The binder covered a patch of strands and loops on a bacterial protein containing an AMP-activated protein kinase glycogen-binding domain. On this surface, tryptophans and phenylalanines lay among arginines, aspartates and asparagines.

Target sequence: MVHVDPTGKATFRFRHATKGPVFLVGDFCHWHIDHLPMRKVSDSEWVLMMRLPPGTFEFRYFADGTWCTDYASFGVTRNRFGDYNSVLRVPKVRPAIAEPERVHLPQATRLAASA

Starting minibinder, 89 residues: MSAEEAKRLLRRLYDDVAEIPLSPPSLEGEEEAIRRIVRAYSPYFRGIDDDDINYAANKARYEKKATDNLKVLFLRALELLLREVEEQQ

Computed backbone of the complex, before any changes:
Amino acid sequence: MVHVDPTGKATFRFRHATKGPVFLVGDFCHWHIDHLPMRKVSDSEWVLMMRLPPGTFEFRYFADGTWCTDYASFGVTRNRFGDYNSVLRVPKVRPAIAEPERVHLPQATRLAASA
Amino acid sequence: MSAEEAKRLLRRLYDDVAEIPLSPPSLEGEEEAIRRIVRAYSPYFRGIDDDDINYAANKARYEKKATDNLKVLFLRALELLLREVEEQQ
């Protein structure tokens, strides 16, 4: 399972009892298996948090010699090797900061300047 | 780059990979040979890169039901890409 907040912070949760460590593996680590070890938070839950830029990312979990795909969060996509990888979508929509069209005060009357 | 140029480059890449011996001394040796060939093509197009090789190597090394070696898995991926490019009229 993965959840992403409006700031681009993604939280990955793997809810399965395992004998050994769990790894997050995907586009963001160039599919290197051992680069993103997850942190055990209970007997059956592992967590990893990371900030990601807007975009779409494919990933899987690697645990106990087995690849695991999350079918629930953002669904899956079929890749060129015939596998179904989990998808994470990080929206680029953040609350517009201040460029919502240049909020002009009336004395921006500047309105007048636009004449 | 044109679809015809991309198709031509993909066919050359496929042929170069297919010429790697089926029995290299190790999976690492096979992986290295494929990386060398793919990297030689990277200045000419984007469509296959080291991430694809890493993925295929993971598949060959760690999938209990995988019956194919790295070379065969990678050649199949190239074949599918060729079909996609050919279907773009």
């Amino acid at each position: 399972m993965v959840h992403v907040d409006p700031t681009g912070k993604a939280t990955f949760r793997f809810r399965h009892a395992t004998k050994g460590p769990v790894f997050l593996v995907g586009d963001f680590c160039h599919w290197h298996i051992d680069h993103l070890p997850m942190r055990k938070v209970s007997d059956s839950e592992w967590v990893l948090m990371m900030r990601l830029p807007p975009g779409t990312f494919e990933f899987r979990y690697f645990a106990d010699g087995t690849w695991c795909t999350d079918y629930a969060s953002f669904g899956v996509t079929r890749n060129r090797f015939g596998d179904y990888n989990s998808v994470l979508r990080v929206p680029k929509v953040r609350p517009a900061i201040a460029e919502p069209e240049r909020v002009h005060l009336p004395q921006a009357t500047r309105l007048a300047a636009s004449a | 780059m044109s679809a015809e140029e991309a198709k031509r480059l993909l066919r050359r890449l496929y042929d170069d990979v297919a010429e790697i011996p089926l029995s290299p001394p190790s999976l690492e040796g096979e992986e290295e040979a494929i990386r060398r060939i793919v990297r030689a093509y990277s200045p000419y197009f984007r469509g296959i890169d080291d991430d694809d090789i890493n993925y295929a190597a993971n598949k060959a090394r760690y999938e209990k039901k995988a019956t194919d070696n790295l070379k065969v898995l990678f050649l199949r991926a190239l074949e599918l890409l060729l079909r996609e490019v050919e279907e773009q009229q």

All structures and binding effects here were computed rather than measured, and only experiments could confirm them.

The binder's third helix ran across target Trp31 and Phe81 and reached Ile33 and Phe62, while its fourth helix and a loop met target Arg80. Mutated positions always belong to the binder, and each design was built from and compared with the best design so far.

The first design combined D52Y and A77E. Asp52 in helix 3 and Ala77 in helix 4 both lay against target Arg80 and Phe81, and Asp52 formed a salt bridge with the arginine. On this prediction, the pair would make binding far weaker. No reliable placement of the binder emerged. Added bulk or a charge beside the target's phenyl ring may have been responsible, but the mutations were not tried separately.

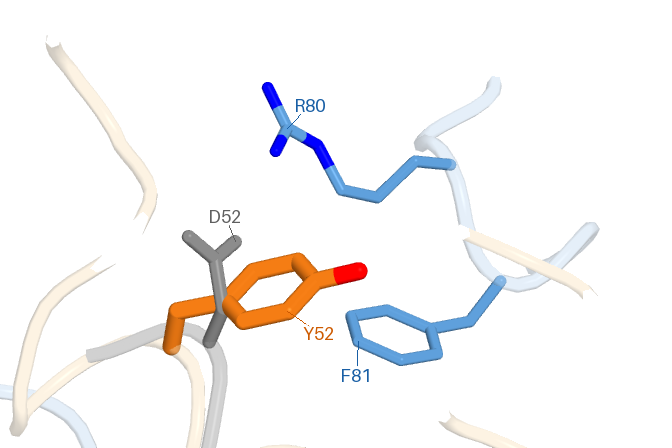
D52Y laid onto the earlier pose beside target Arg80 and Phe81, with the old side chain gray, the new one orange and target residues blue. The close-ups each come from a single predicted structure, whose polar contacts are dashed; a bond that most other predictions lack is treated as absent in the text.

L22D changed a loop leucine that had no lasting contact with the target. Under this variant, the modelled interaction was essentially unaffected. The aspartate found no partner either, which probably explains the indifference, and Leu22 was kept.

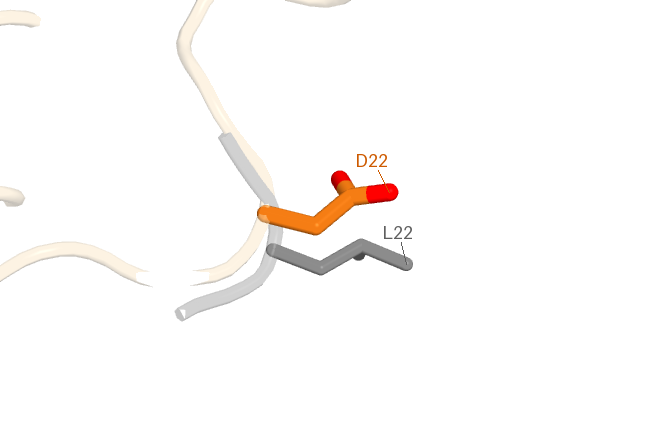
L22D, with no target residue near enough to be drawn.

D51E lengthened a helix 3 aspartate that rested on target His30 and hydrogen-bonded to it, close to the like charge of target Asp27. Should D51E be made, recognition of the target was predicted to deteriorate sharply. The binder no longer had a well-defined position. Since the charge was unchanged, the extra methylene presumably misplaced the carboxylate relative to those neighbours.

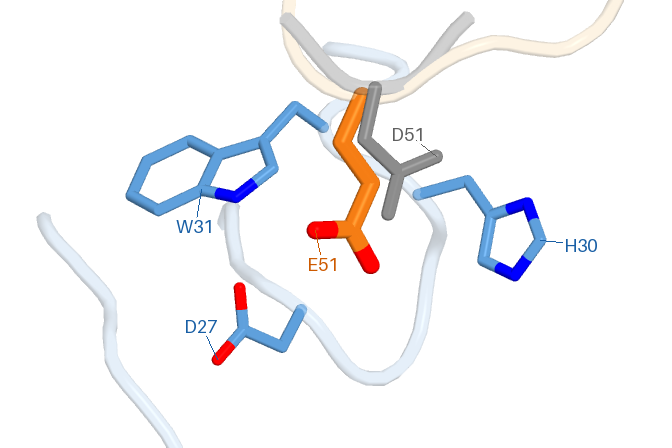
D51E with target Asp27, His30 and Trp31.

D51T and Y55M replaced that same partner of target His30 together with Tyr55, one turn along. The tyrosine nestled among target Trp31, Asn79, Phe81, Asp83 and Asn85, with hydrogen bonds to Arg60, Asn79, Asp83 and Asn85. These mutations were expected to weaken the complex greatly, and they gave no dependable binding arrangement. Methionine has neither the ring nor the hydroxyl for such an aromatic, polar pocket, although the threonine may also have contributed.

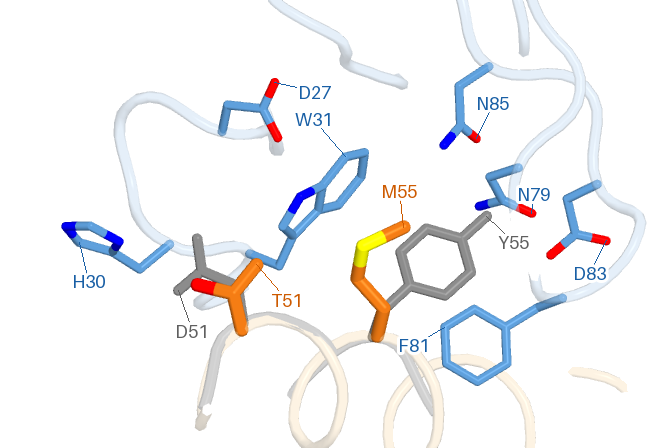
Y55M and D51T laid onto the earlier pose, with target Asp27, His30, Trp31, Asn79, Phe81, Asp83 and Asn85.

Y62Q altered the end of helix 3, where Tyr62 leaned on target Ile33 and Phe62. Due to this mutation, the computed interaction was severely undermined, leaving the binder's position uncertain. A flexible, polar amide is probably a poor substitute for a broad ring against these hydrophobic side chains.

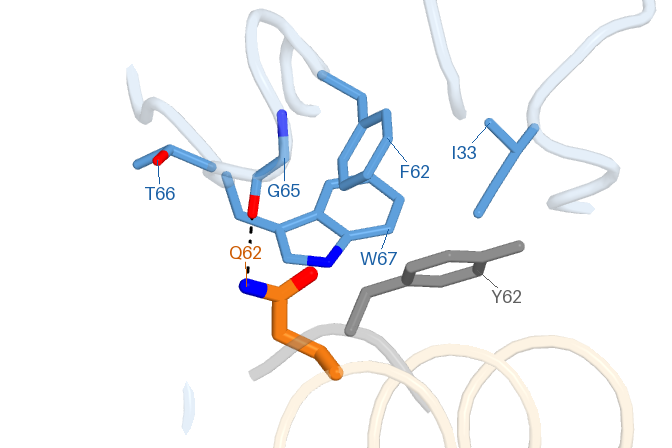
Y62Q with target Ile33, Phe62, Gly65, Thr66 and Trp67.

D52N, K64E and F74V came together. Asp52 paired with target Arg80 and touched Phe81, loop residue Lys64 grazed target Gly65 and Thr66, and Phe74 in helix 4 made no consistent contact. Predicted affinity went down steeply, and no trustworthy complex was obtained. Neutralizing the aspartate or disturbing the binder's own packing around Phe74 could each have mattered.

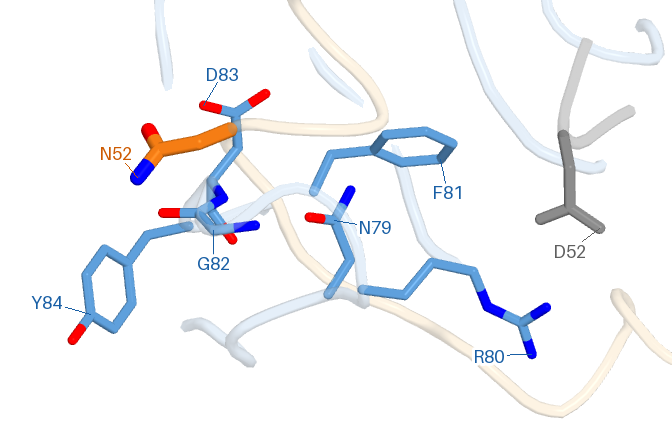
D52N laid onto the earlier pose, with target Asn79, Arg80, Phe81, Gly82, Asp83 and Tyr84.

The next design carried D52R, K59L and K64N. Asp52 was the partner of target Arg80, Lys59 in helix 3 lay on target Phe81 and formed a salt bridge with Asp83, and Lys64 only skimmed the surface. The prediction was for much weaker binding, with no settled placement. A plausible reading is that these salt bridges were removed while a positive charge was set against the target's arginine.

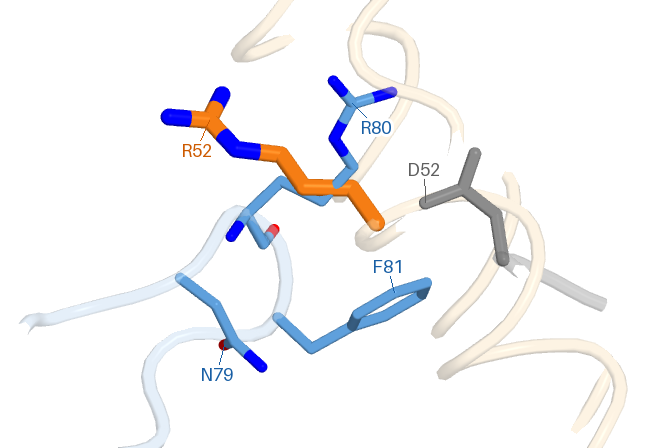
D52R laid onto the earlier pose, with target Asn79, Arg80 and Phe81.

R46K, Y62A and A77F changed, respectively, a loop arginine without a stable partner, the tyrosine on target Ile33 and Phe62, and the alanine on target Arg80 and Phe81. Under this variant, the modelled interaction was disfavoured. Lys46 remained unengaged and Phe77 kept the alanine's partners, but Ala62 merely brushed target Gly65 and Trp67. Binder Asp52 and Tyr55 also lost their packing against target Arg80 and Asn79, respectively. Given Y62Q, the missing ring at position 62 was the likeliest cause.

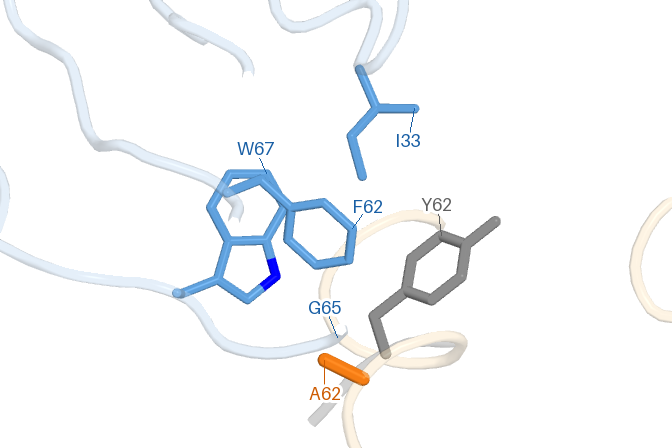
Y62A with target Ile33, Phe62, Gly65 and Trp67.

L81V shortened a helix 4 leucine that lay against target Arg80. With this mutation made, recognition was predicted to improve. Val81 still touched the arginine, while binder Tyr55 stopped packing against target Asn79 but kept its hydrogen bond there. The contacts did not explain the gain, though the smaller side chain may have fitted more easily. This became the best design so far.

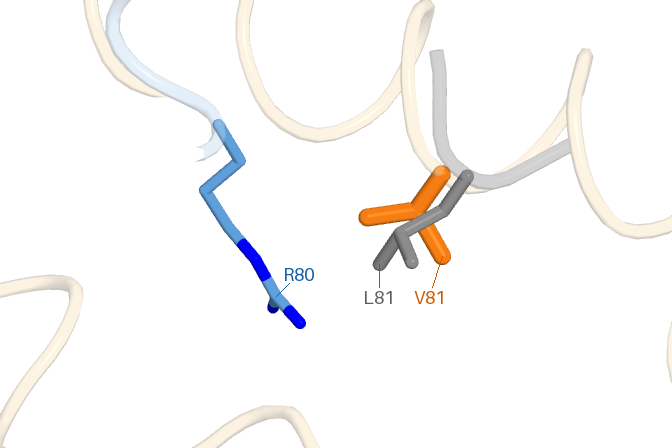
L81V with target Arg80.

A40P, G47D and L82M were then added. Ala40 in helix 2 and Leu82 in helix 4 had no regular target partners, while loop residue Gly47 hydrogen-bonded to target Arg80 through its backbone. The combination was expected to weaken the complex. Asp47 preserved that bond and the other positions gained nothing, so the contacts offered no explanation. Proline may have strained helix 2.

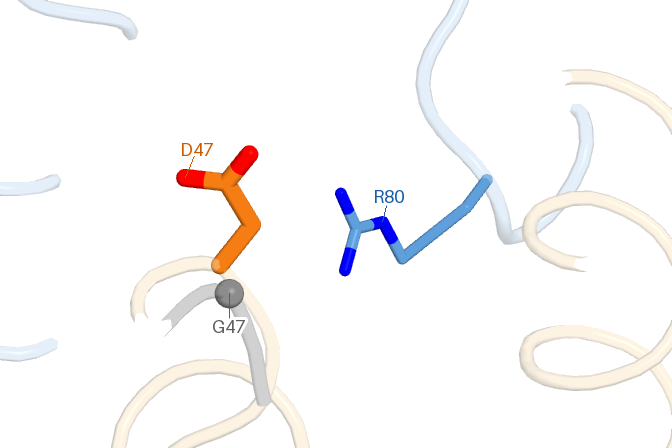
G47D with target Arg80.

Another design joined I48D, Y55N and E63V. In the best design so far, loop residue Ile48 lightly touched target Arg80, Tyr55 occupied the pocket by target Trp31 and Phe81, and loop residue Glu63 formed a salt bridge with target Arg60, lying on Trp67 and near Asp83. These mutations badly undermined the computed interaction, and the binder could not be placed reliably. Asparagine was probably too short to replace the tyrosine, and losing the salt bridge may have added to the cost.

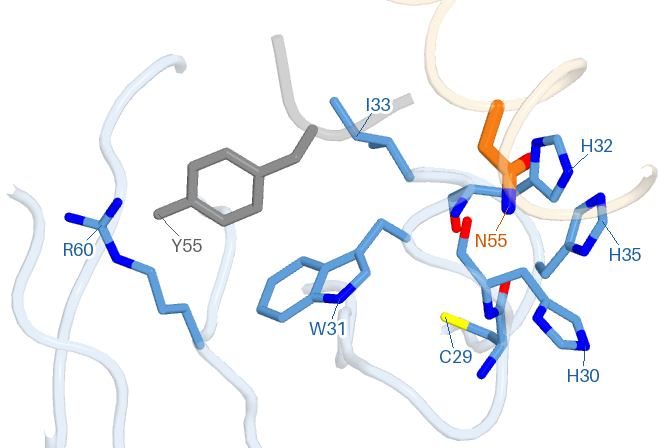
Y55N laid onto the earlier pose, with target Cys29, His30, Trp31, His32, Ile33, His35 and Arg60.

Y55A alone removed the ring that sat against target Trp31 and Phe81, from a residue hydrogen-bonded to Arg60, Asn79, Asp83 and Asn85. Predicted affinity fell a long way, and no convincing complex remained. This isolated the importance of Tyr55, most likely because it supplied both aromatic packing and polar bonding.

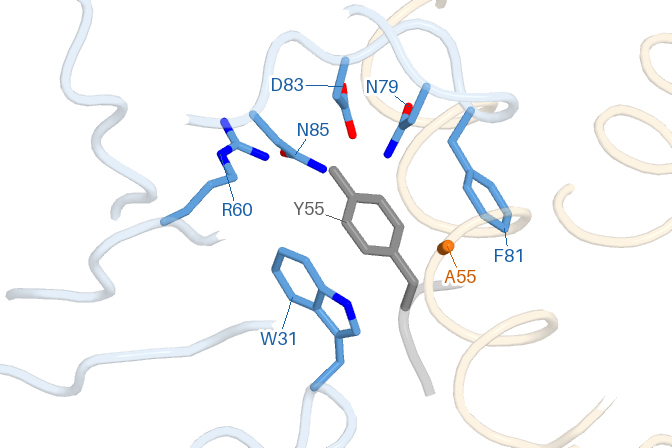
Y55A laid onto the earlier pose, with target Trp31, Arg60, Asn79, Phe81, Asp83 and Asn85.

D51Q, L80G and V81D spanned both interface helices. Asp51 hydrogen-bonded to target His30 and touched Trp31, while Leu80 and Val81 rested on target Arg80. Under this variant, the modelled interaction was strongly disfavoured. Gln51 kept the packing but not the hydrogen bond, Gly80 lost contact, and Asp81 formed a salt bridge with the arginine. That ion pair apparently could not offset the losses, which may have included a helix loosened by glycine.

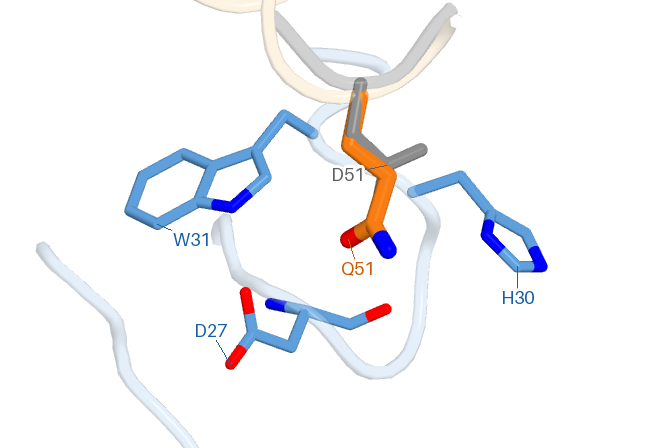
D51Q with target Asp27, His30 and Trp31.

A6E and Y62P changed a helix 1 alanine outside the interface and the tyrosine covering target Ile33 and Phe62. With both made, recognition was predicted to deteriorate greatly. Neither new residue held a contact, and the binder moved, so that Tyr55 lost its packing on target Asn85 and Glu63 came off target Trp67. Removing the ring probably hurt again, and proline may also have distorted the helix end.

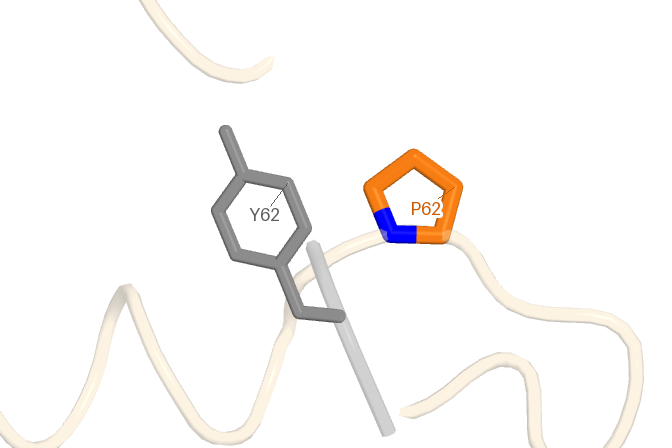
Y62P with the old binder laid onto the new pose and no target residue near enough to be drawn.

E31K, G47D and A77F followed. Glu31 in helix 2 had no stable target contact, the Gly47 backbone bonded to target Arg80, and Ala77 touched target Arg80 and Phe81. Together they were expected to strengthen the complex. Lys31 stayed unengaged, Asp47 only grazed the arginine, and Phe77 lay against both of the alanine's partners. The binder shifted: its Glu84 gained a salt bridge with target Arg80, while Asp52 lost its own, along with its contact with target Phe81. The larger surface of Phe77 may have helped, but A77F and G47D had each appeared in a poorer design, so no single mutation could be credited. All three were carried forward.

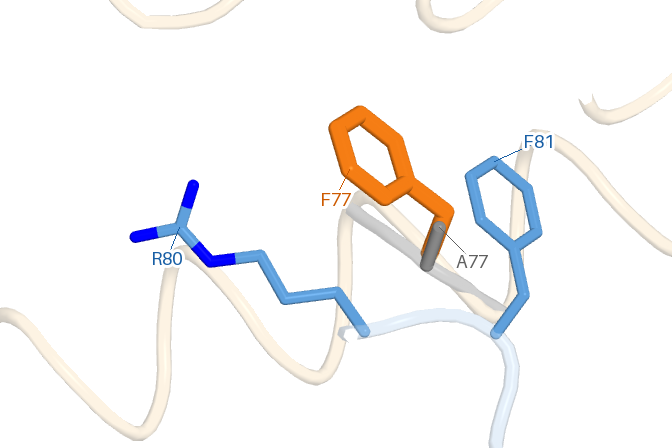
A77F with target Arg80 and Phe81, the old binder laid onto the new pose.

D49S and L80Q replaced a loop aspartate lacking a steady partner and the helix 4 leucine on target Arg80. Predicted affinity went up, and both were kept. Ser49 made no lasting contact, Gln80 still lay along the arginine, and binder Asp47 now formed a salt bridge with it. Removing a nearby negative charge may have helped Asp47 settle, or glutamine may have suited these charged surroundings better.

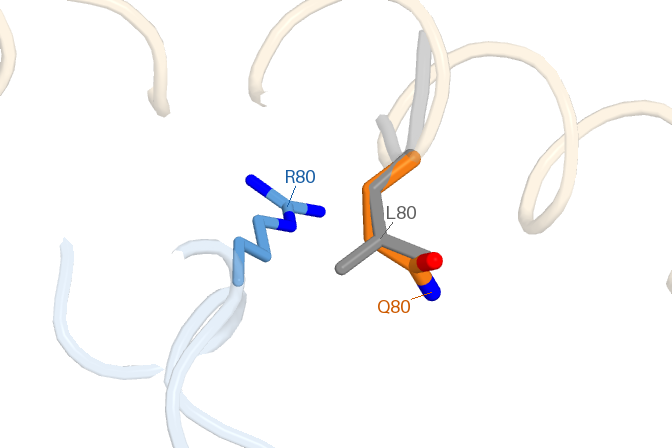
L80Q with target Arg80.

That design was the best overall, carrying E31K, G47D, D49S, A77F, L80Q and L81V. It was predicted to bind far better than the start, with a confidently modelled interface.

Final sequence: MSAEEAKRLLRRLYDDVAEIPLSPPSLEGEKEAIRRIVRAYSPYFRDISDDDINYAANKARYEKKATDNLKVLFLRFLEQVLREVEEQQ

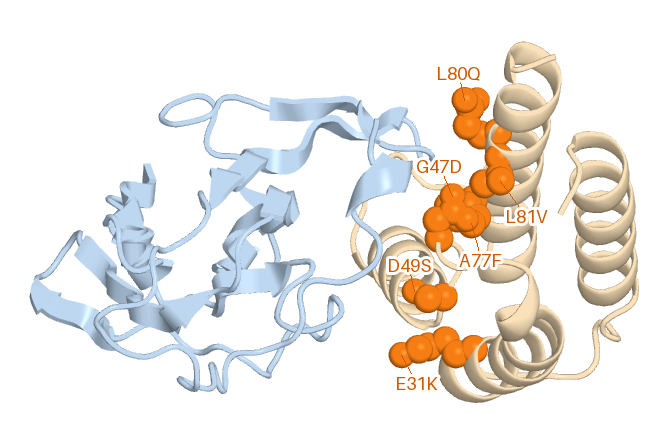
The final complex, with the target pale blue, the binder pale orange and side chains that differ from the start as orange spheres.

The predictions favoured a binder anchored through helix 3, with Tyr55 in the aromatic, polar pocket by target Trp31 and Phe81, the Tyr62 ring on target Ile33 and Phe62, and a short aspartate at position 51 bonded to target His30. Binder Asn54 and Asn58 bonded to the target's backbone but were never varied, and the salt bridges from Lys59 and Glu63 to target Asp83 and Arg60 were tested only in combinations.

Around target Arg80, they favoured side chains able to lie along it, namely Phe77, Gln80 and Val81, with acidic partners at positions 47 and 84, though only the valine's benefit was isolated. Every design replacing Asp52 fared far worse, but each had other mutations, and its salt bridge was absent from the best design. The predictions argued against removing either interface tyrosine or lengthening Asp51 and, less certainly, against putting proline or glycine into the helices or trading packing on target Arg80 for charge alone.